User: How does this starting nanobody sit on its target, a gammaproteobacterial antitoxin Xre/MbcA/ParS-like toxin-binding domain-containing protein?

Target: MDKTLETILCSRYPKLLPAQGHGCLQLFGFECQDGWFGLIYAACDLIQQHIDHTGSEQAIASQIKEKFGGLRFYHHGGDDYVAAVVDLVEQLSESVCELCGAPGCIHERNGWLSARCQHHEKCSETSPPDSSARLRQGESLTQVLEAALALFALNSTQTSRWLVSPARAFGMKSPVEQLQEHNGFHDVMTLIGRIEYGVLR

Starting nanobody: EVQLVESGGGLVQPGGSLTLSCAASGFTFRPFSYAWYRQAPGKKRELVAGIFIGGFPNYMDSVKGRFTISRDNAKNSVYLQMNSLRAEDTAVYYCATKSFRPGTSYDVWGQGTLVTVSS

Here is the predicted structure of the unmutated complex.
Amino acid sequence: MDKTLETILCSRYPKLLPAQGHGCLQLFGFECQDGWFGLIYAACDLIQQHIDHTGSEQAIASQIKEKFGGLRFYHHGGDDYVAAVVDLVEQLSESVCELCGAPGCIHERNGWLSARCQHHEKCSETSPPDSSARLRQGESLTQVLEAALALFALNSTQTSRWLVSPARAFGMKSPVEQLQEHNGFHDVMTLIGRIEYGVLR
Amino acid sequence: EVQLVESGGGLVQPGGSLTLSCAASGFTFRPFSYAWYRQAPGKKRELVAGIFIGGFPNYMDSVKGRFTISRDNAKNSVYLQMNSLRAEDTAVYYCATKSFRPGTSYDVWGQGTLVTVSS
Repeated sequence: MDKTLETILCSRYPKLLPAQGHGCLQLFGFECQDGWFGLIYAACDLIQQHIDHTGSEQAIASQIKEKFGGLRFYHHGGDDYVAAVVDLVEQLSESVCELCGAPGCIHERNGWLSARCQHHEKCSETSPPDSSARLRQGESLTQVLEAALALFALNSTQTSRWLVSPARAFGMKSPVEQLQEHNGFHDVMTLIGRIEYGVLR
Repeated sequence: EVQLVESGGGLVQPGGSLTLSCAASGFTFRPFSYAWYRQAPGKKRELVAGIFIGGFPNYMDSVKGRFTISRDNAKNSVYLQMNSLRAEDTAVYYCATKSFRPGTSYDVWGQGTLVTVSS
């Protein structure tokens, strides 16, 4: 991952992402592309907020990497909430382009699996990192993932499936696809609220 | 023991304003969501507005633009600012939240505060 983005994560979450130690995270940094910054940011923010509020065991990341086209977020410590957040972002990463963060899916090319959007399916070119856009995506995902996990009672598989499945409210776009649209964050959070509260429209 | 206590209800003329408050106590965590419900005489309890821990609000259509929900996580408090009040807003207003655990229904409720909109 780009060093600027890694610095943002490590400076914001120093207990979860310690600078000291001999693990793969300290030696190699984040072994994935910039497109998963938002998922990693959301996972770190949700995990650390949870630990800070509950006083539960501090989770410590040991390695964060791509494996078989999906995100792997290895950690020690934490509780069932931490495990649910990690499982959610790992599952969701298979539908998020590793290069750019747009909606995508797993592709196989020459026996190699990767998560790519339609554009990056055959093109490995990336734009220079835009830390502000990456951070806004991470902040939006933090709220969406928190709300969706709560809606499905911490069931990461049901949550991930809902986030990537076509929704009538979005003209058969998925919630993750809708997030790319103008006002998409508001639209997704409004839909979660209708389900949570039973609000009629 | 977990508790929600509403305040700020009263008698107001049509077109007037009120602010309802809900104080939460006894929680060992911040509730993910709070909601205001209301019940008019002879009617079922209905959602008015909800708010997520991050501050994102939801409203029923009949109160959009007139009511504003907010929360102060440091004070464990939730507010409902009601403007341009109408006779049909007359009801007992309840603050509600979910206990921290899986479930689809709100299980922690306040005692309610009466709002009467009348000439």

Advisor: It lies mostly against helices. Binder S33, A35, L47, F52, N58 and Y106 gather around target Y197, while binder K98 forms a salt bridge with target E196. Numbering is sequential along each chain. All structures and outcomes here come from computed predictions, not affinity measurements. Each mutant is compared with the parent, the best design so far.

User: What do R30Y and F52Y do?

Advisor: Predicted affinity decreases sharply. In the parent, R30 hydrogen-bonds to target H53, and F52 nestles against target M189, I192 and G193. An added hydroxyl may suit that nonpolar patch poorly, but the mutant has no reliable pose to check.

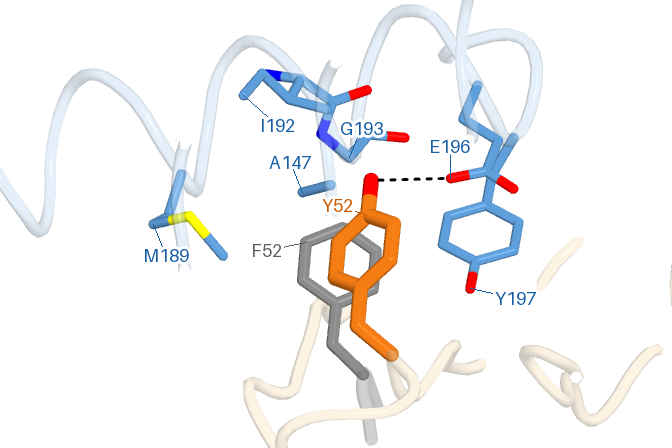
Binder F52Y, old side chain gray and new orange, with target residues including M189, I192 and Y197 in blue. These views use one predicted model apiece and draw its polar contacts as dashes; only those that persist from model to model count as bonds in the text.

User: And K98Y with Y106V?

Advisor: The pair is predicted to be strongly deleterious. It removes the charge that pairs with target E196 and a ring resting on target Y197. Either loss could matter, though the new arrangement is uncertain.

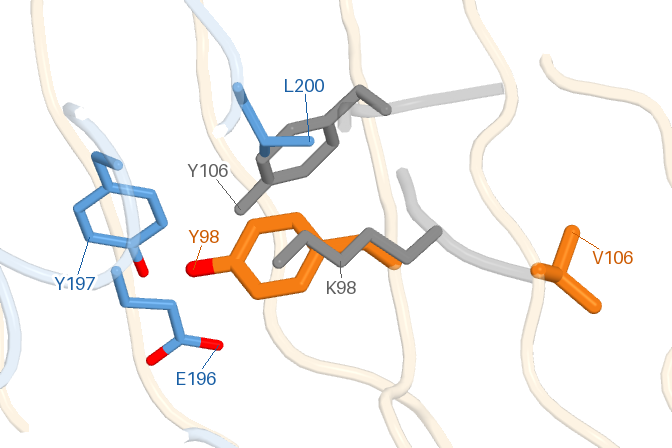
Binder K98Y and Y106V with target E196, Y197 and L200.

User: What about G54Y and Y59R?

Advisor: Predicted affinity decreases. Binder G54 only grazes target Q143, and binder Y59 makes no lasting contact. Tyrosine might crowd a loop suited to glycine, but the mutant cannot be placed reliably.

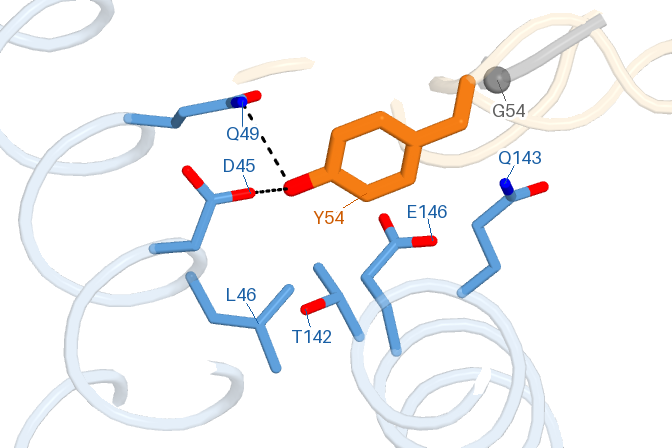
Binder G54Y near target Q49, Q143 and E146.

User: How do T28V and Y59V fare?

Advisor: They cause a large decrease in predicted affinity. Binder T28 merely brushes target H53, binder Y59 has no consistent partner, and the mutant's pose is unresolved, so contacts do not explain this.

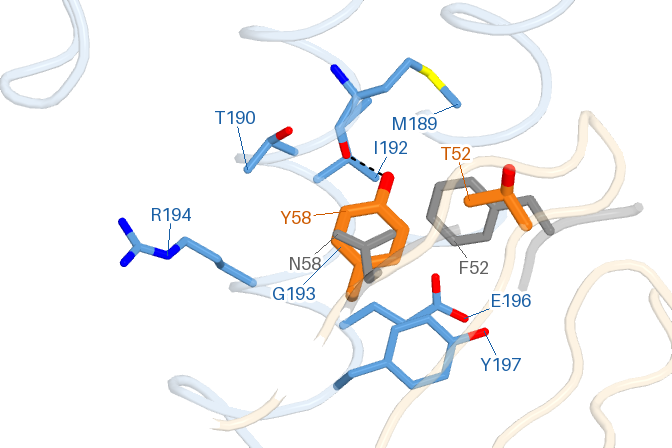
Binder T28V, overlaid on the parent's pose, beside target H53.

User: And F32I, F52T and N58Y together?

Advisor: Predicted affinity falls steeply. In the parent, F32 covers target A147 and A150, while F52 and N58 meet target Y197. Threonine probably fills less of the space around F52, but with three edits and no dependable pose, the cause stays open.

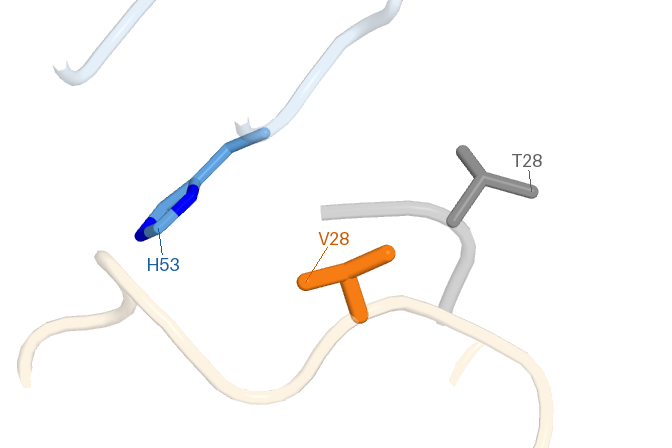
User: Before going on, which design is the parent?

Advisor: Still the starting design.

User: What happens with F29Y, K98R and D107A?

Advisor: Predicted affinity increases greatly, and this mutant becomes the parent. Binder Y29 reaches target H50, where phenylalanine had no steady contact. Binder R98 keeps the salt bridge to target E196, adding a hydrogen bond to the target's A150 backbone and packing against its L200, which binder A107 now grazes. Arginine's broad charged group plausibly serves several partners at once, though the edits share the credit.

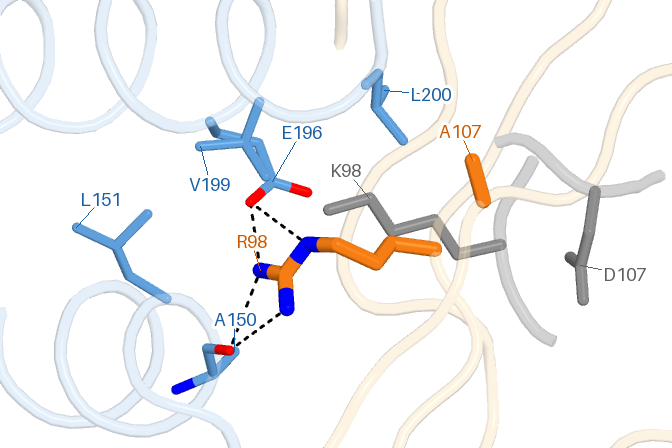
Binder K98R and D107A with target A150, E196 and L200.

User: What about N58T and F100Y?

Advisor: They are predicted to be beneficial, and both carry forward. Binder T58 still meets target Y197, and binder Y100 still covers target A150, A153 and L154. Elsewhere, binder Y29 gains target Y81 and L154, so the benefit may come from altered seating.

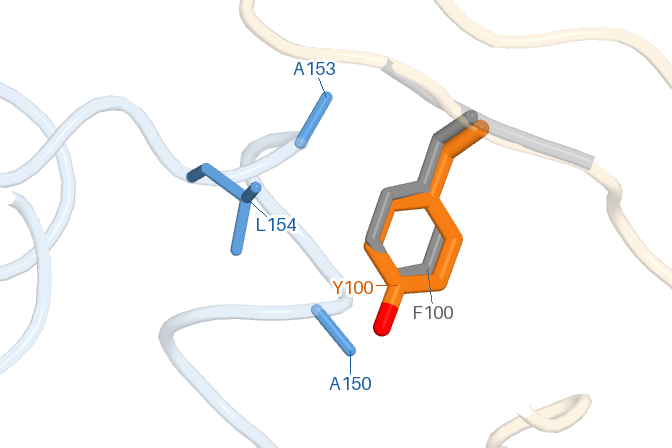
Binder F100Y with target A150, A153 and L154.

User: And Y34V with R98M?

Advisor: Predicted affinity decreases. Binder position 34 skims target Y197 either way. Methionine leans on target L200 but gives up arginine's bonds to target E196 and A150, suggesting that nonpolar packing cannot replace them.

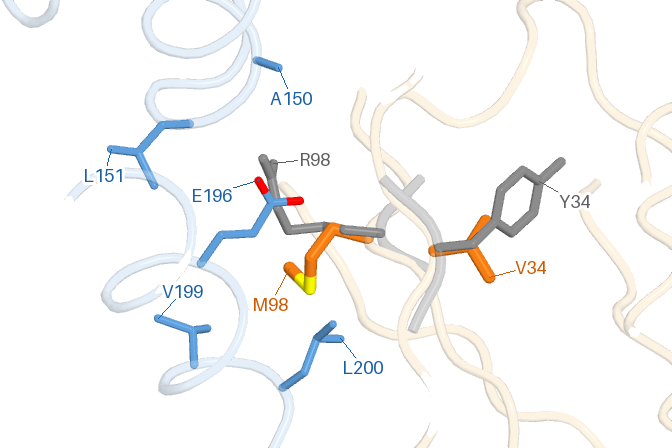
Binder R98M and Y34V with target A150, E196 and L200.

User: What do F32Y and F56N do?

Advisor: They are predicted to be highly deleterious. Binder Y32 keeps phenylalanine's partners, but N56 hardly reaches the surface that F56 covered on target H186, M189 and T190. Binder S33 and T58 also lose packing against target Y197. A small polar side chain probably leaves this helix poorly covered.

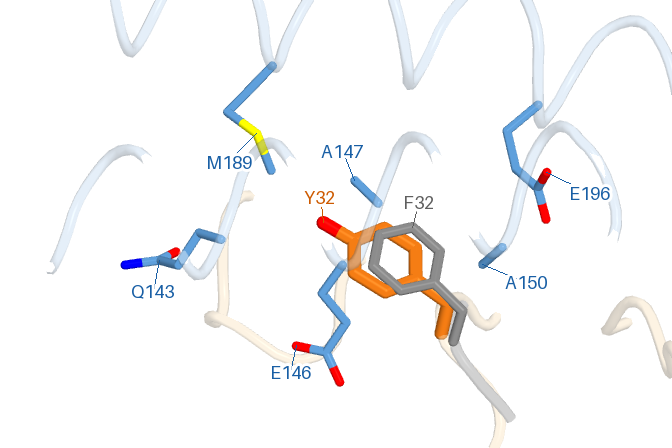
Binder F32Y with target E146, A147 and A150.

User: How about F52H and Y106D?

Advisor: Predicted affinity drops sharply. Binder H52 touches target A147 in place of M189, I192, G193 and Y197, while binder position 106 has no stable contact before or after. The smaller, more polar ring seems a poor match, although the added negative charge could contribute.

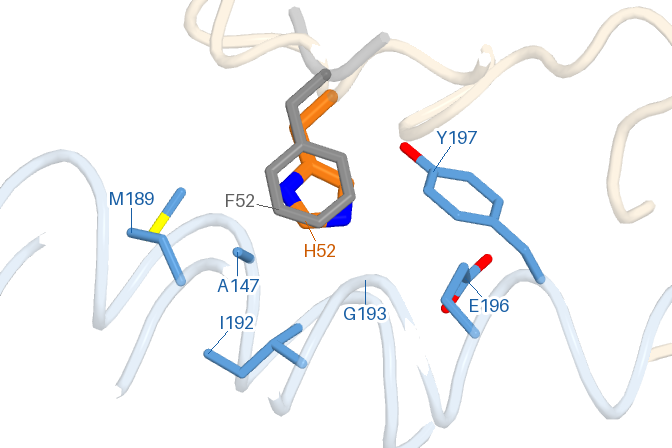
Binder F52H with target A147, M189, I192 and Y197.

User: And G50F, T58V and R98Y?

Advisor: The decrease in predicted affinity is large. Where glycine only grazed target Y197, binder F50 presses on target G193, R194 and Y197, and binder V58 shifts to target T190. Binder Y98 trades the target E196 salt bridge for a backbone hydrogen bond, and binder I51 loses its bond to target Y197. The added bulk apparently displaces more useful interactions.

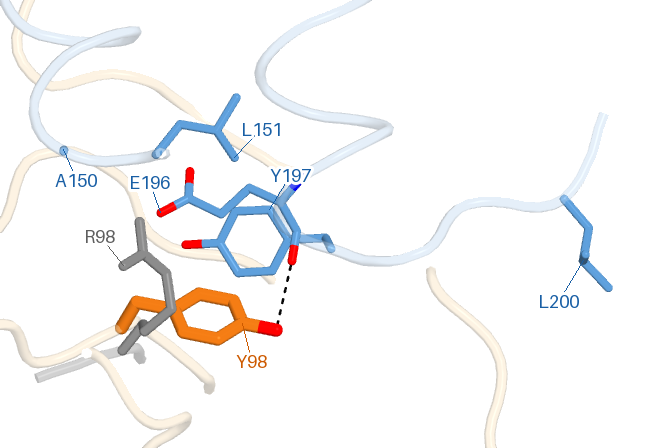
Binder R98Y with target A150, E196 and Y197.

User: What comes of A35I and A107K?

Advisor: They are predicted to be strongly deleterious. Binder I35 keeps target Y197 and adds L200, while binder K107 keeps target L200 and bonds to the backbone there and at R201. However, binder S33 and Y37 lose interactions with target Y197, so larger side chains may disturb a close fit.

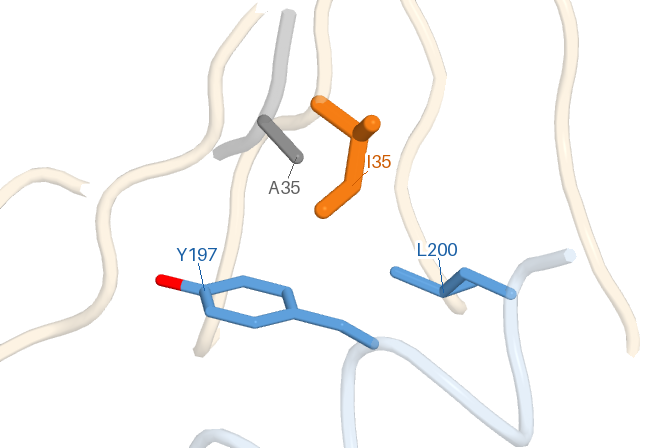
Binder A35I with target Y197 and L200.

User: And R30S with F56R?

Advisor: Predicted affinity goes down. Serine loses arginine's contact with target H53. Binder R56 hydrogen-bonds to target H186 and retains M189 but loses T190. The new bond seemingly fails to offset the lost packing.

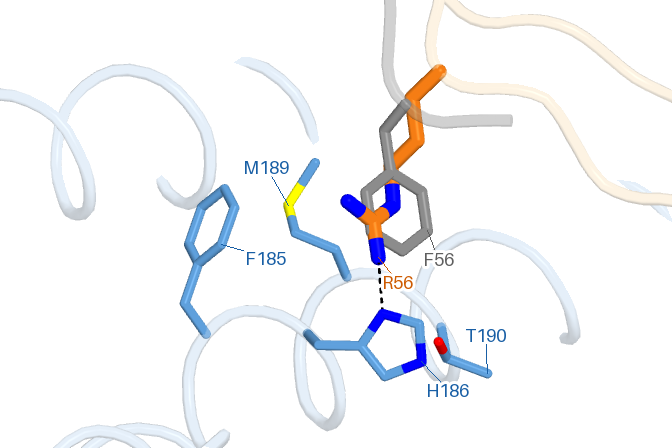
Binder F56R with target F185, H186, M189 and T190.

User: What about Y34G and R101Y?

Advisor: Predicted affinity decreases greatly. Binder position 34 loses its faint touch on target Y197, and position 101 still only skims target A153. Binder F32, however, leaves target E146, A147 and A150, perhaps because glycine loosens CDR1.

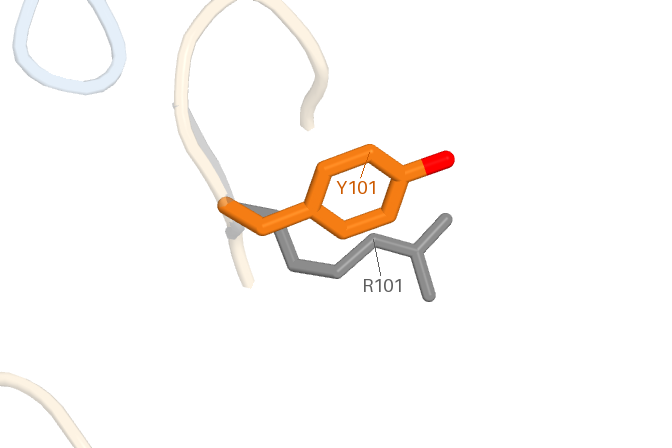
Binder R101Y, with no target residue close enough to draw.

User: How do F32Y and P102S fare?

Advisor: The pair is predicted to be deleterious. Binder Y32 keeps target E146, A147 and A150, but serine loses proline's contact with target L154. Proline may supply both nonpolar surface and stiffness to CDR3.

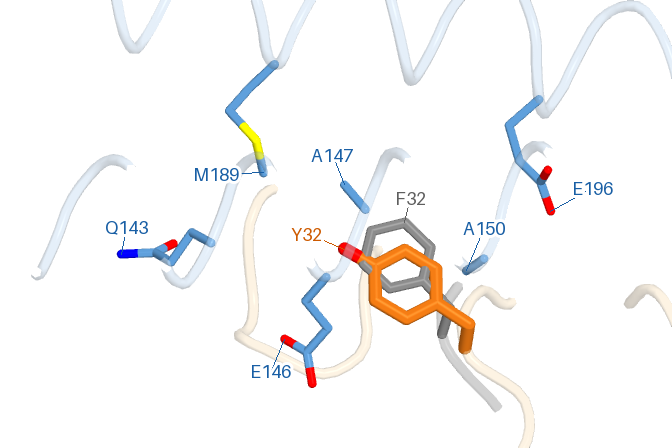
Binder F32Y beside target E146, A147 and A150.

User: And Y34K, R98Y and Y106R?

Advisor: A steep decrease in predicted affinity follows. Binder Y34 and Y106 make little contact in the parent, whereas R98 bonds to target A150 and E196. Losing arginine is a plausible cause, but no trustworthy pose supports it.

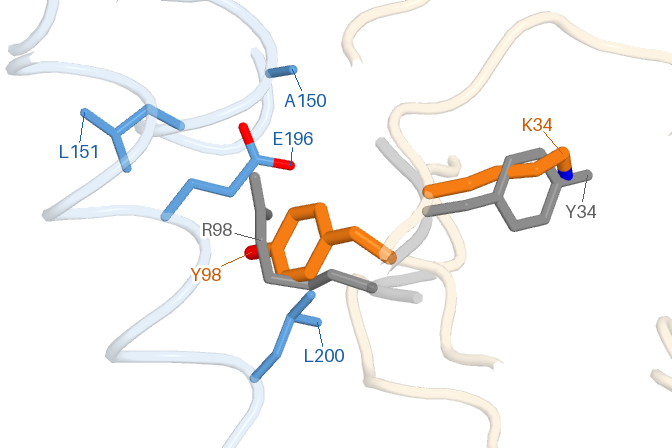
Binder R98Y and Y34K with target A150, L151, E196 and L200.

User: What do F32P and I53S do?

Advisor: Predicted affinity increases, and both edits are kept. Binder P32 retains only target A150 among phenylalanine's partners, while binder S53 hydrogen-bonds to target E146, which isoleucine simply rested against. Binder F52 gains target A147 and E196, and binder F56 gains target F185. A hydroxyl suits glutamate, and the smaller side chains may let the CDR2 rings settle closer.

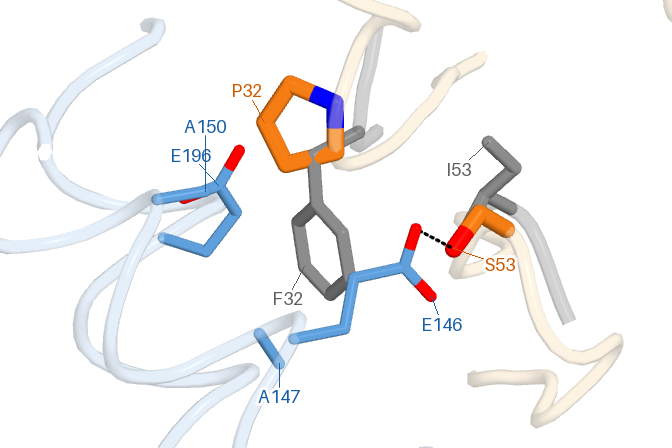
Binder F32P and I53S with target E146, A147, A150 and E196.

User: Which design ranks highest overall?

Advisor: The one carrying F29Y, F32P, I53S, N58T, K98R, F100Y and D107A. Its predicted affinity is far above the start's, and its interface is modelled confidently.

Final nanobody: EVQLVESGGGLVQPGGSLTLSCAASGFTYRPPSYAWYRQAPGKKRELVAGIFSGGFPTYMDSVKGRFTISRDNAKNSVYLQMNSLRAEDTAVYYCATRSYRPGTSYAVWGQGTLVTVSS

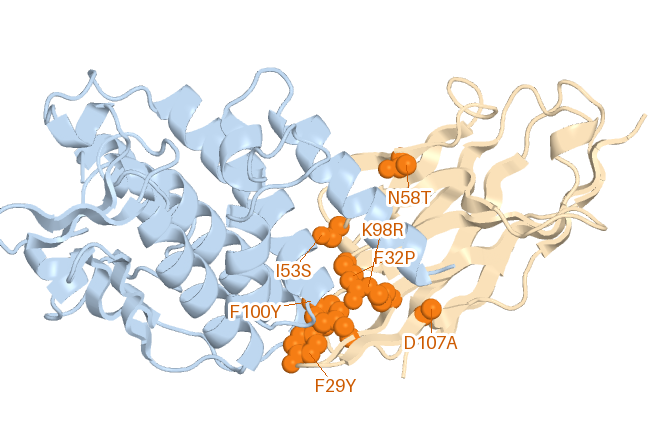
The whole final complex, target pale blue and binder pale orange, with side chains that differ from the start as orange spheres.

User: What does this target want from a binder?

Advisor: The predictions favor phenylalanines at binder positions 52 and 56, along the target helix from F185 to Y197, and arginine at 98, linking target E196 and A150. They favor compact binder S33, A35 and T58 around target Y197, and alanine at 107 beside target L200. Binder Y29, Y100 and P102 cover target L154, while binder S53, paired with P32, offers target E146 a hydroxyl.

Since the edits come in groups, these individual preferences are inferences. The predictions disfavor more polar replacements at binder 52 or 56, an uncharged residue at 98, and extra bulk at 35, 50 or 107, even when it adds contacts.